The target is an SH3 domain-containing protein from Streptomycetaceae.

Target sequence: MTFRSSRRFAIVAAATMALAGSLMTASPALAAPPQPYGTVVAEHGTYAYAHTLVGSQRLAFLHYGAEVGLHCEVVGETVDGNRIWYELRDRIGGRLAWTPARWMRNTGRVPACSA

Starting binder sequence: GLEDVEVTVRDDGLSLLYRDKDGNVAFQFLRARNGDLKELEPERVEFEVENDTLFITVYDKNGNAVQFMLSPEQYALPQ

Folding the sequences together gives this model.
Amino acid sequence: MTFRSSRRFAIVAAATMALAGSLMTASPALAAPPQPYGTVVAEHGTYAYAHTLVGSQRLAFLHYGAEVGLHCEVVGETVDGNRIWYELRDRIGGRLAWTPARWMRNTGRVPACSA
Amino acid sequence: GLEDVEVTVRDDGLSLLYRDKDGNVAFQFLRARNGDLKELEPERVEFEVENDTLFITVYDKNGNAVQFMLSPEQYALPQ
């Protein structure tokens, strides 16, 4: 349950990569490729959805200019001629989240979710 | 103003889940600079708004801090 006037502070440490800092001090030359991000380029914004369907539950609104981490891409419902959907790197409300690639500009190659 | 903010600290930035003044649940990710959060073991997050700028400060148990600043445009608050 959410109150509109209260400020809530929740710290959820996704410490998976932080612990690897010392273990992943294997040379910077062995660093993984840069992780992709996407920026919302549609002035109307878009949504993060529960599935790769525009009719599926909207988990959150993504404002114009908002950035999100991208995990992978998959074929889903065609949106304005584009069949590609991105899985967000972050879960929203504990759920996997998806957004049409049509409204995003990514920073780099997004791997297939099946890879 | 931001309401009901939930922050998840990752080694490459902050995930923000918040409710805007129209009641919409919104999400965005704030990238950290090179490694600023990588060695930090977050314990506490504080929020402050000053002159319409949102400050988010992540503290670890030793009092080390990393601060993020967002303009109103970056958190897309309704006018």

None of these binders has been made or tested, so all structures and binding effects are predictions.

## Variant 1: D11E

If D11E is introduced, binding is predicted to stay about the same. Binder loop residue D11 only grazes target M17, and the longer glutamate finds no lasting partner in a shifted pose. The mutation is not kept.

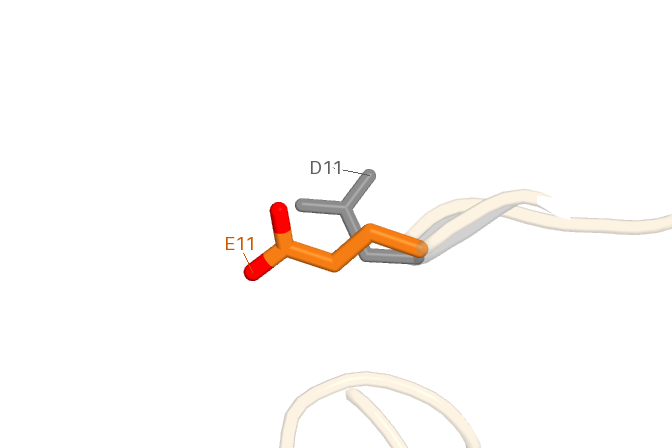
D11E, with the old side chain gray, the new one orange and no target residue (otherwise blue) close enough to draw. Each close-up shows one of several predicted models, with close polar atoms joined by dashes; the discussion ignores those that don't recur across predictions.

## Variant 2: F27L

Predicted affinity following F27L decreases. In binder strand 3, F27 hydrogen-bonds to the backbone of target F61 and rests against target L62, V68, D90 and I92. Leucine keeps all but the D90 contact, and the binder repositions. The smaller side chain probably fills this largely hydrophobic patch less completely, and F27 stays.

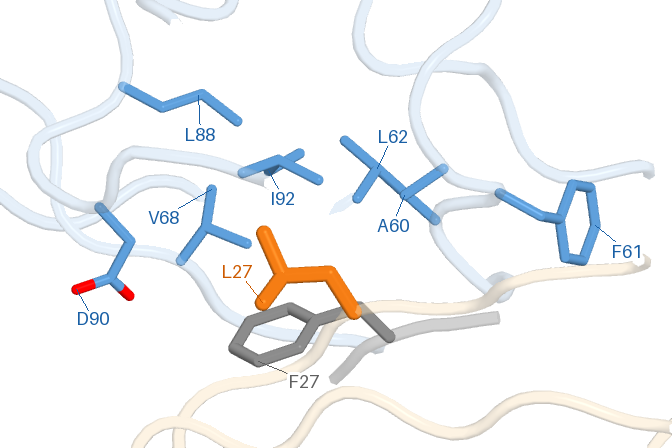
F27L among target F61, L62, V68, D90 and I92.

## Variant 3: K38R

With K38R, the computed affinity stays about where it was. Binder loop residue K38 has no stable contact, and arginine, carrying the same charge, just brushes target A18. The starting design remains the parent sequence.

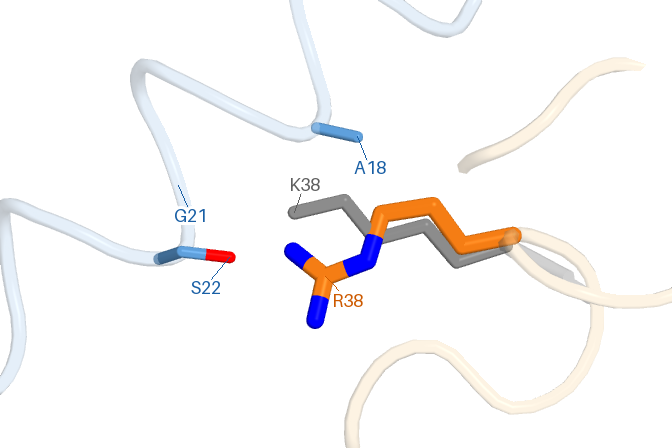
K38R near target A18, G21 and S22.

## Variant 4: E48R, V49I

After E48R and V49I, the binder is predicted to hold the target more tightly than the parent sequence does. The mutations reverse a charge and enlarge a hydrophobic side chain in binder strand 4. The pose changes, but neither position engages the target steadily before or after, so the contacts do not explain the gain. Both are carried forward.

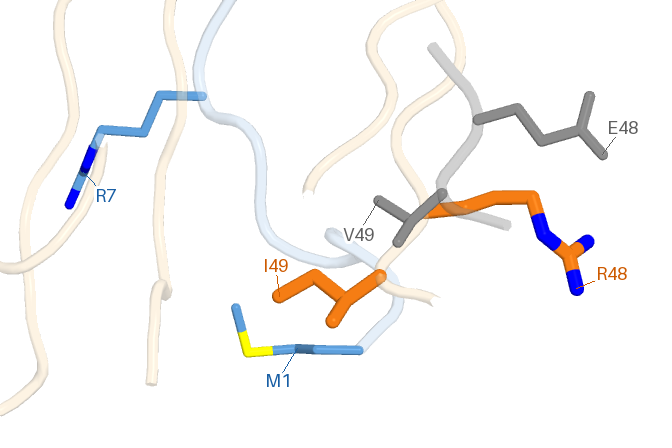
E48R and V49I with target M1 and R7.

## Variant 5: G1S, F29S, P42V

Note on G1S, F29S and P42V: predicted binding goes down. In binder strand 3, serine keeps F29's backbone hydrogen bond to target E67 but gives up the ring's packing against target Y37 and V68. In the binder's loops, V42 newly meets target M1 and position 1 stays unengaged. The missing ring is the likeliest cause, though it is not isolated. All three are dropped.

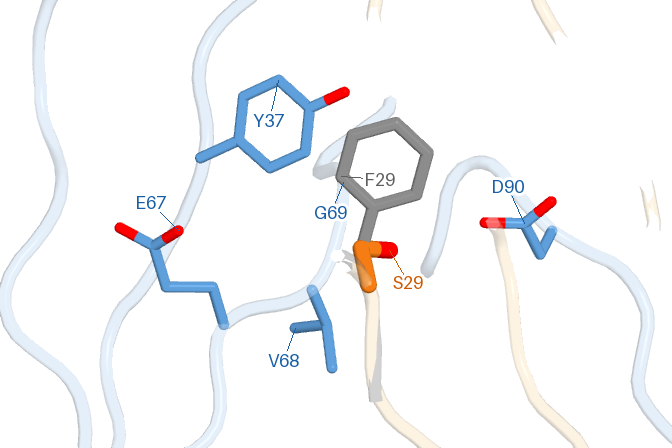
F29S beside target Y37, E67 and V68.

## Variant 6: L17M, E43L, R44Y

If L17M, E43L and R44Y are introduced, binding is expected to change little. In binder strand 2, L17's packing against target I92 becomes a light touch on I92 and G93. The new strand 4 residues skim target F3 and I11, while binder D12 loses its salt bridge to target R89. Small gains and losses may cancel. None is kept.

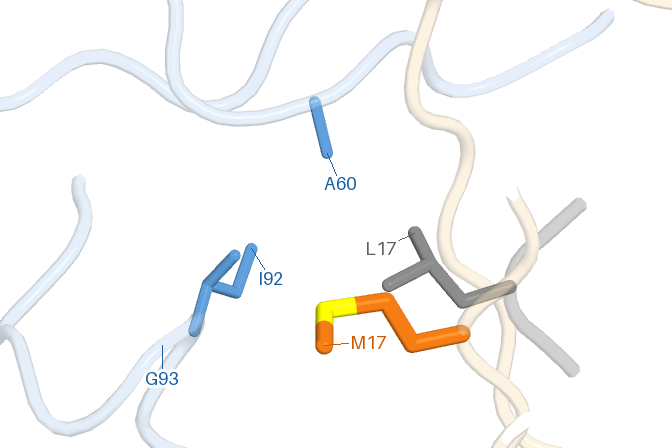
L17M near target A60, I92 and G93.

## Variant 7: F47Y

Modelled affinity following F47Y increases relative to the parent sequence. The mutation adds a hydroxyl to a ring in binder strand 4, and the binder settles differently. Neither ring has a persistent target contact at this stage, leaving the improvement unexplained. F47Y joins the parent sequence.

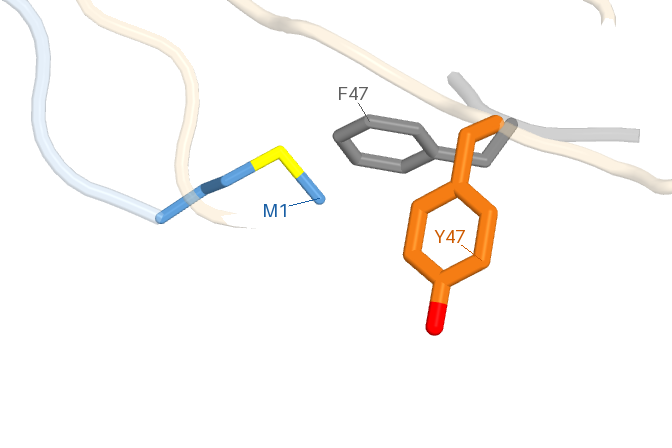
F47Y with target M1.

## Variant 8: V25L, R33E

With V25L and R33E, the predicted affinity falls. In binder strand 3, leucine retains V25's backbone bond to target F61 but loses its packing against target A60. Loop position 33 is unengaged either way. As the binder moves, its D20 gains a hydrogen bond to target H63, its Q28 and Q74 lose theirs, and its P78 leaves target F61. A poorer fit at position 25 may be responsible. Both mutations are discarded.

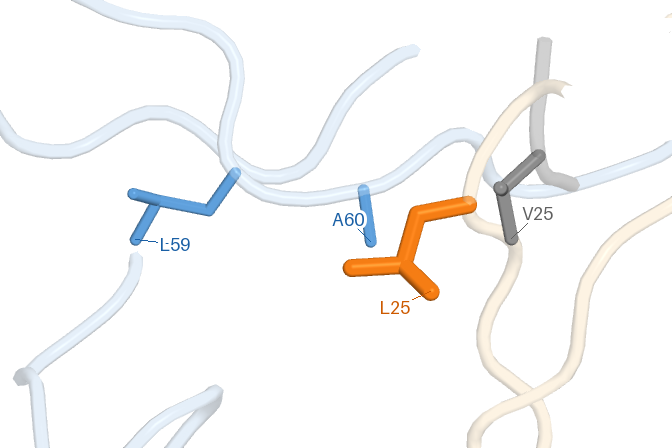
V25L beside target L59 and A60.

## Variant 9: R10Y, V25L

After R10Y and V25L, the modelled binder holds on more loosely than the parent sequence does. In binder strand 1, tyrosine replaces R10's salt bridge to target D90 with a hydrogen bond and packing. L25 again loses target A60, and binder Q28 and Q74 again release target H63. The repeated pattern points toward V25L, though it is never tried alone. The parent sequence is unchanged.

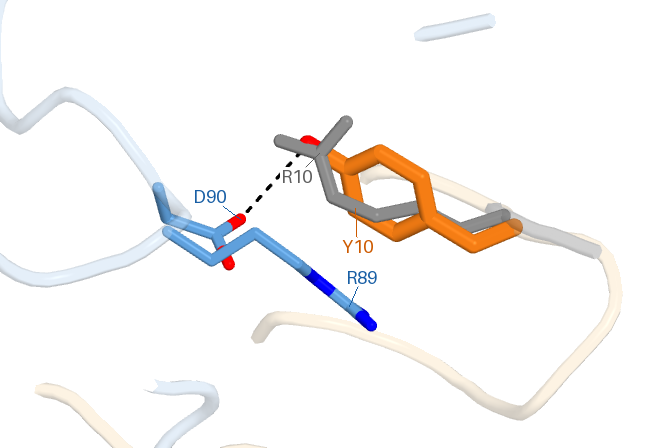
R10Y beside target R89 and D90.

## Variant 10: E46R, Q74M

Note on E46R and Q74M: computed binding goes down. Binder position 46, in strand 4, has no regular partner, and loop residue M74 preserves Q74's backbone hydrogen bond to target H63. The clearest loss is indirect: in the altered pose, binder R31 stops packing against target E67. The contacts do not show which mutation is responsible, and neither is kept.

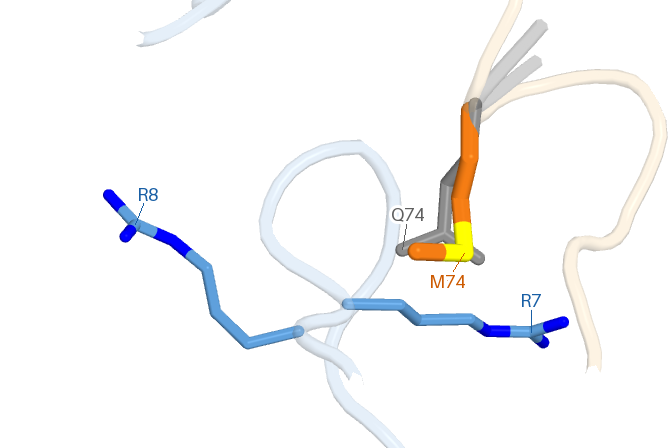
Q74M with target R7 and R8.

## Variant 11: F29Q

If F29Q is introduced, binding is predicted to weaken sharply. Glutamine keeps the backbone bond to target E67 and the contact with V68, and adds hydrogen bonds to target D90 and the G69 backbone. However, it loses target Y37, as serine did. The new polar bonds, which must compete with water, apparently cannot replace aromatic packing. F29 stays.

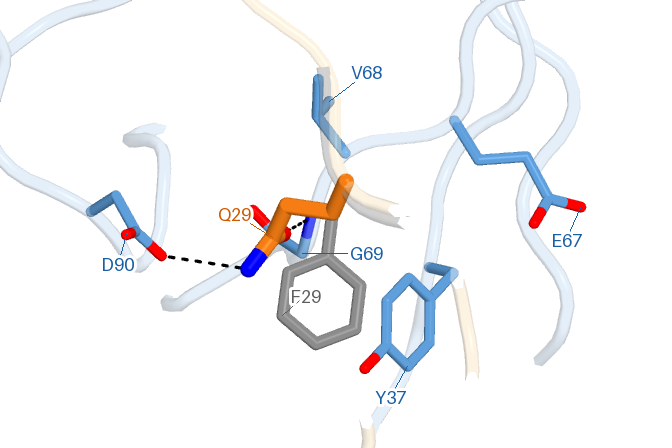
F29Q among target Y37, E67, V68, G69 and D90.

## Variant 12: V25I

Predicted affinity following V25I decreases. Like leucine, isoleucine keeps the backbone bond to target F61 but loses the packing against A60, and the pose moves. A new salt bridge from binder E6 to target R4 does not compensate. Isoleucine shares valine's β-branching, so extra bulk is the likely problem. V25 stays.

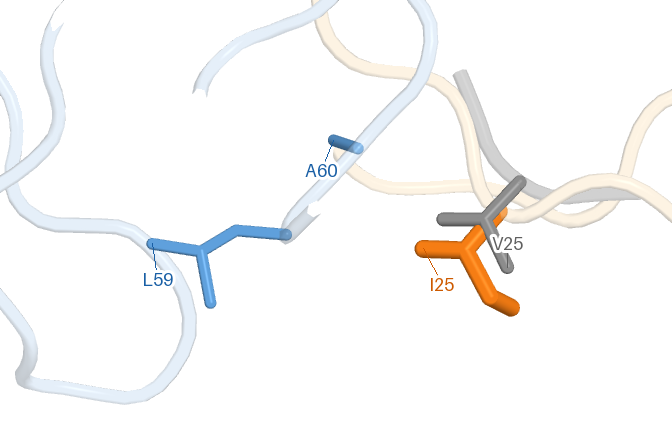
V25I beside target L59 and A60.

## Variant 13: V9L, R10Y, V45M

With V9L, R10Y and V45M, the computed affinity falls. In binder strand 1, L9 extends valine's faint contact with target F3 to M1 and T2, and Y10 again trades the salt bridge to target D90 for a hydrogen bond and packing. In strand 4, M45 lies against target F3 as valine did. The larger residues near F3 may displace the binder, but no clear cause emerges. The set is dropped.

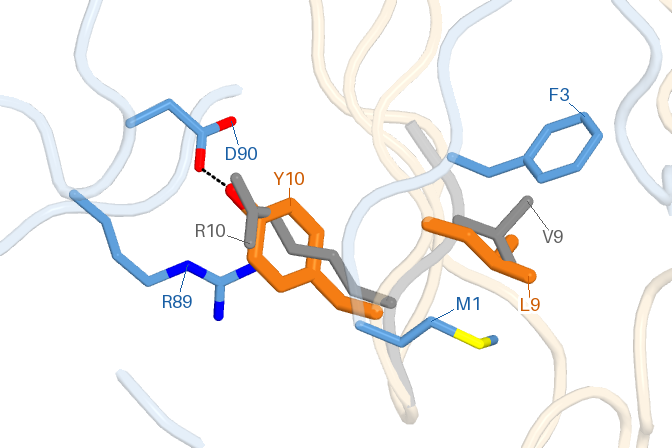
R10Y and V9L with target M1, F3, R89 and D90.

## Variant 14: D12Q

After D12Q, the binder is expected to hold the target about as tightly as the parent sequence does. Both residues hydrogen-bond from their binder loop to target Y37, suggesting that a neutral polar group can serve here. The mutation is not adopted.

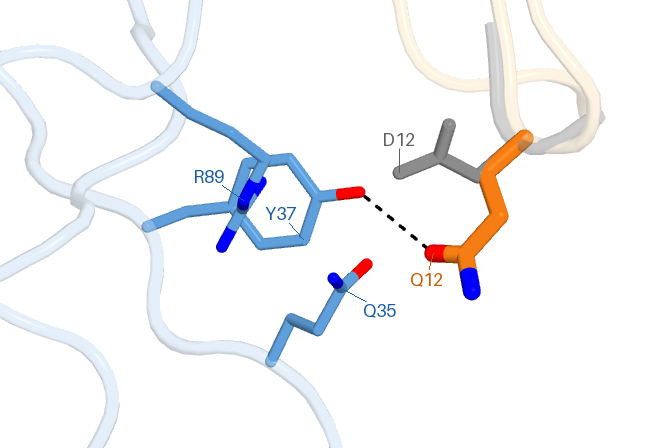
D12Q near target Q35, Y37 and R89.

## Variant 15: R10Y, E41K, L77F

Note on R10Y, E41K and L77F: predicted binding goes up. Binder Y10 hydrogen-bonds to target D90 in place of the salt bridge. In the binder's loops, position 41 stays unengaged, and F77 grazes target F61 much as leucine did. R10Y also appears in two variants predicted to be weaker, so its companions or the unshifted pose may matter, and no single mutation can be credited. All three enter the parent sequence.

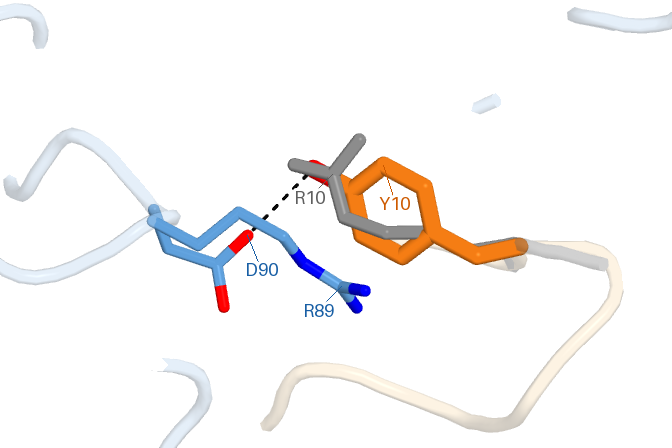
R10Y next to target R89 and D90.

## Variant 16: R44M, R48Y, P78L

If R44M, R48Y and P78L are introduced, modelled binding weakens greatly. In binder strand 4, position 44's slight contact moves from target F3 to I11, and the previously unengaged position 48 meets target R4. Loop residue L78 loses proline's packing against target F61. Binder V5 and V7 also lose their backbone bonds to target S5 and F3, and binder E6 leaves target T2. This unzipping of paired strands plausibly explains much of the drop. None is kept.

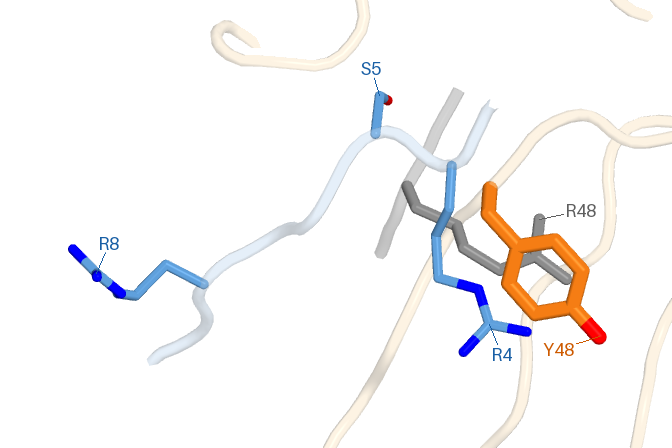
R48Y near target R4, S5 and R8.

## Variant 17: L2D, L17F, Q28N

Predicted affinity following L2D, L17F and Q28N decreases steeply. Binder D2 newly brushes target S6, and F17 sits against target I92 as leucine did. In strand 3, the shorter N28 abandons target H63 for A66 and the E67 backbone. Binder T8 and A26 lose their packing with target M1 and F61 respectively, while the binder's tail rearranges around target H63. Losing Q28's reach may contribute, but the mutations cannot be separated. All are discarded.

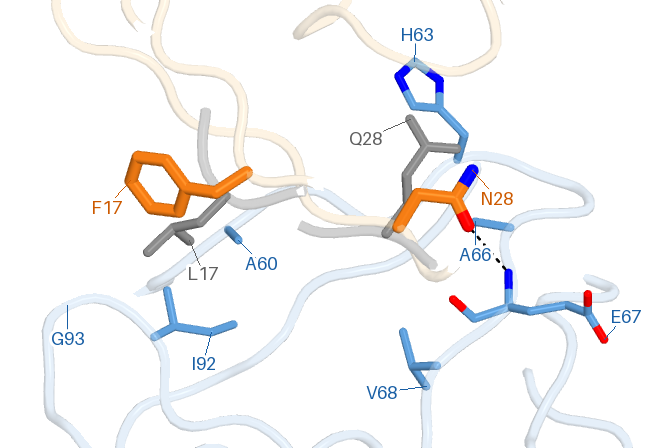
Q28N and L17F with target H63, A66, E67 and I92.

## What the predictions favor

Variant 15 is the best overall, combining R10Y, E41K, F47Y, E48R, V49I and L77F. It has a confidently modelled interface and is predicted to bind far better than the starting design.

Final binder sequence: GLEDVEVTVYDDGLSLLYRDKDGNVAFQFLRARNGDLKELKPERVEYRIENDTLFITVYDKNGNAVQFMLSPEQYAFPQ

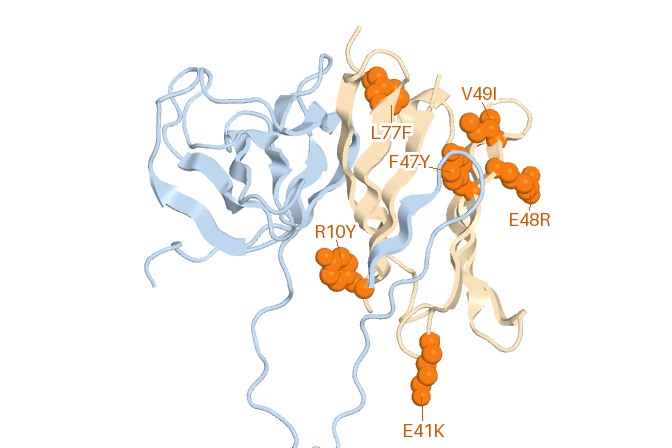
The final complex, with the target pale blue, the binder pale orange and side chains that differ from the start as orange spheres.

The predictions favor backbone pairing along two stretches of the binder. In strand 3, V25 and F27 bond to target F61, and F29 to target E67. In strand 1, V5, V7 and V9 bond to target S5, F3 and M1.

Strand 3 has the clearest side-chain preferences: a compact valine at 25 against target A60, and aromatic rings at 27 and 29, over target L62, V68 and I92 and target Y37 and V68 respectively. Supporting packing comes from binder L17 at target I92, P78 at target F61, P42 and V45 at target F3, and Y47, which now reaches target S5 and R8.

Polar contacts complete the site. Binder Y10 and S15 bond to target D90, binder Q28 to target H63, and binder D12, where glutamine is tolerated, to target Y37. Binder D4, D12 and R31 form salt bridges with target R4, R89 and E67.

The predictions disfavor more bulk at binder position 25, a smaller residue at 27, a polar one at 29, and combinations that unzip strand 1 or pull Q28 from target H63. The gains come from variants whose mutations make few direct contacts, so positions outside the core of the interface are also worth exploring.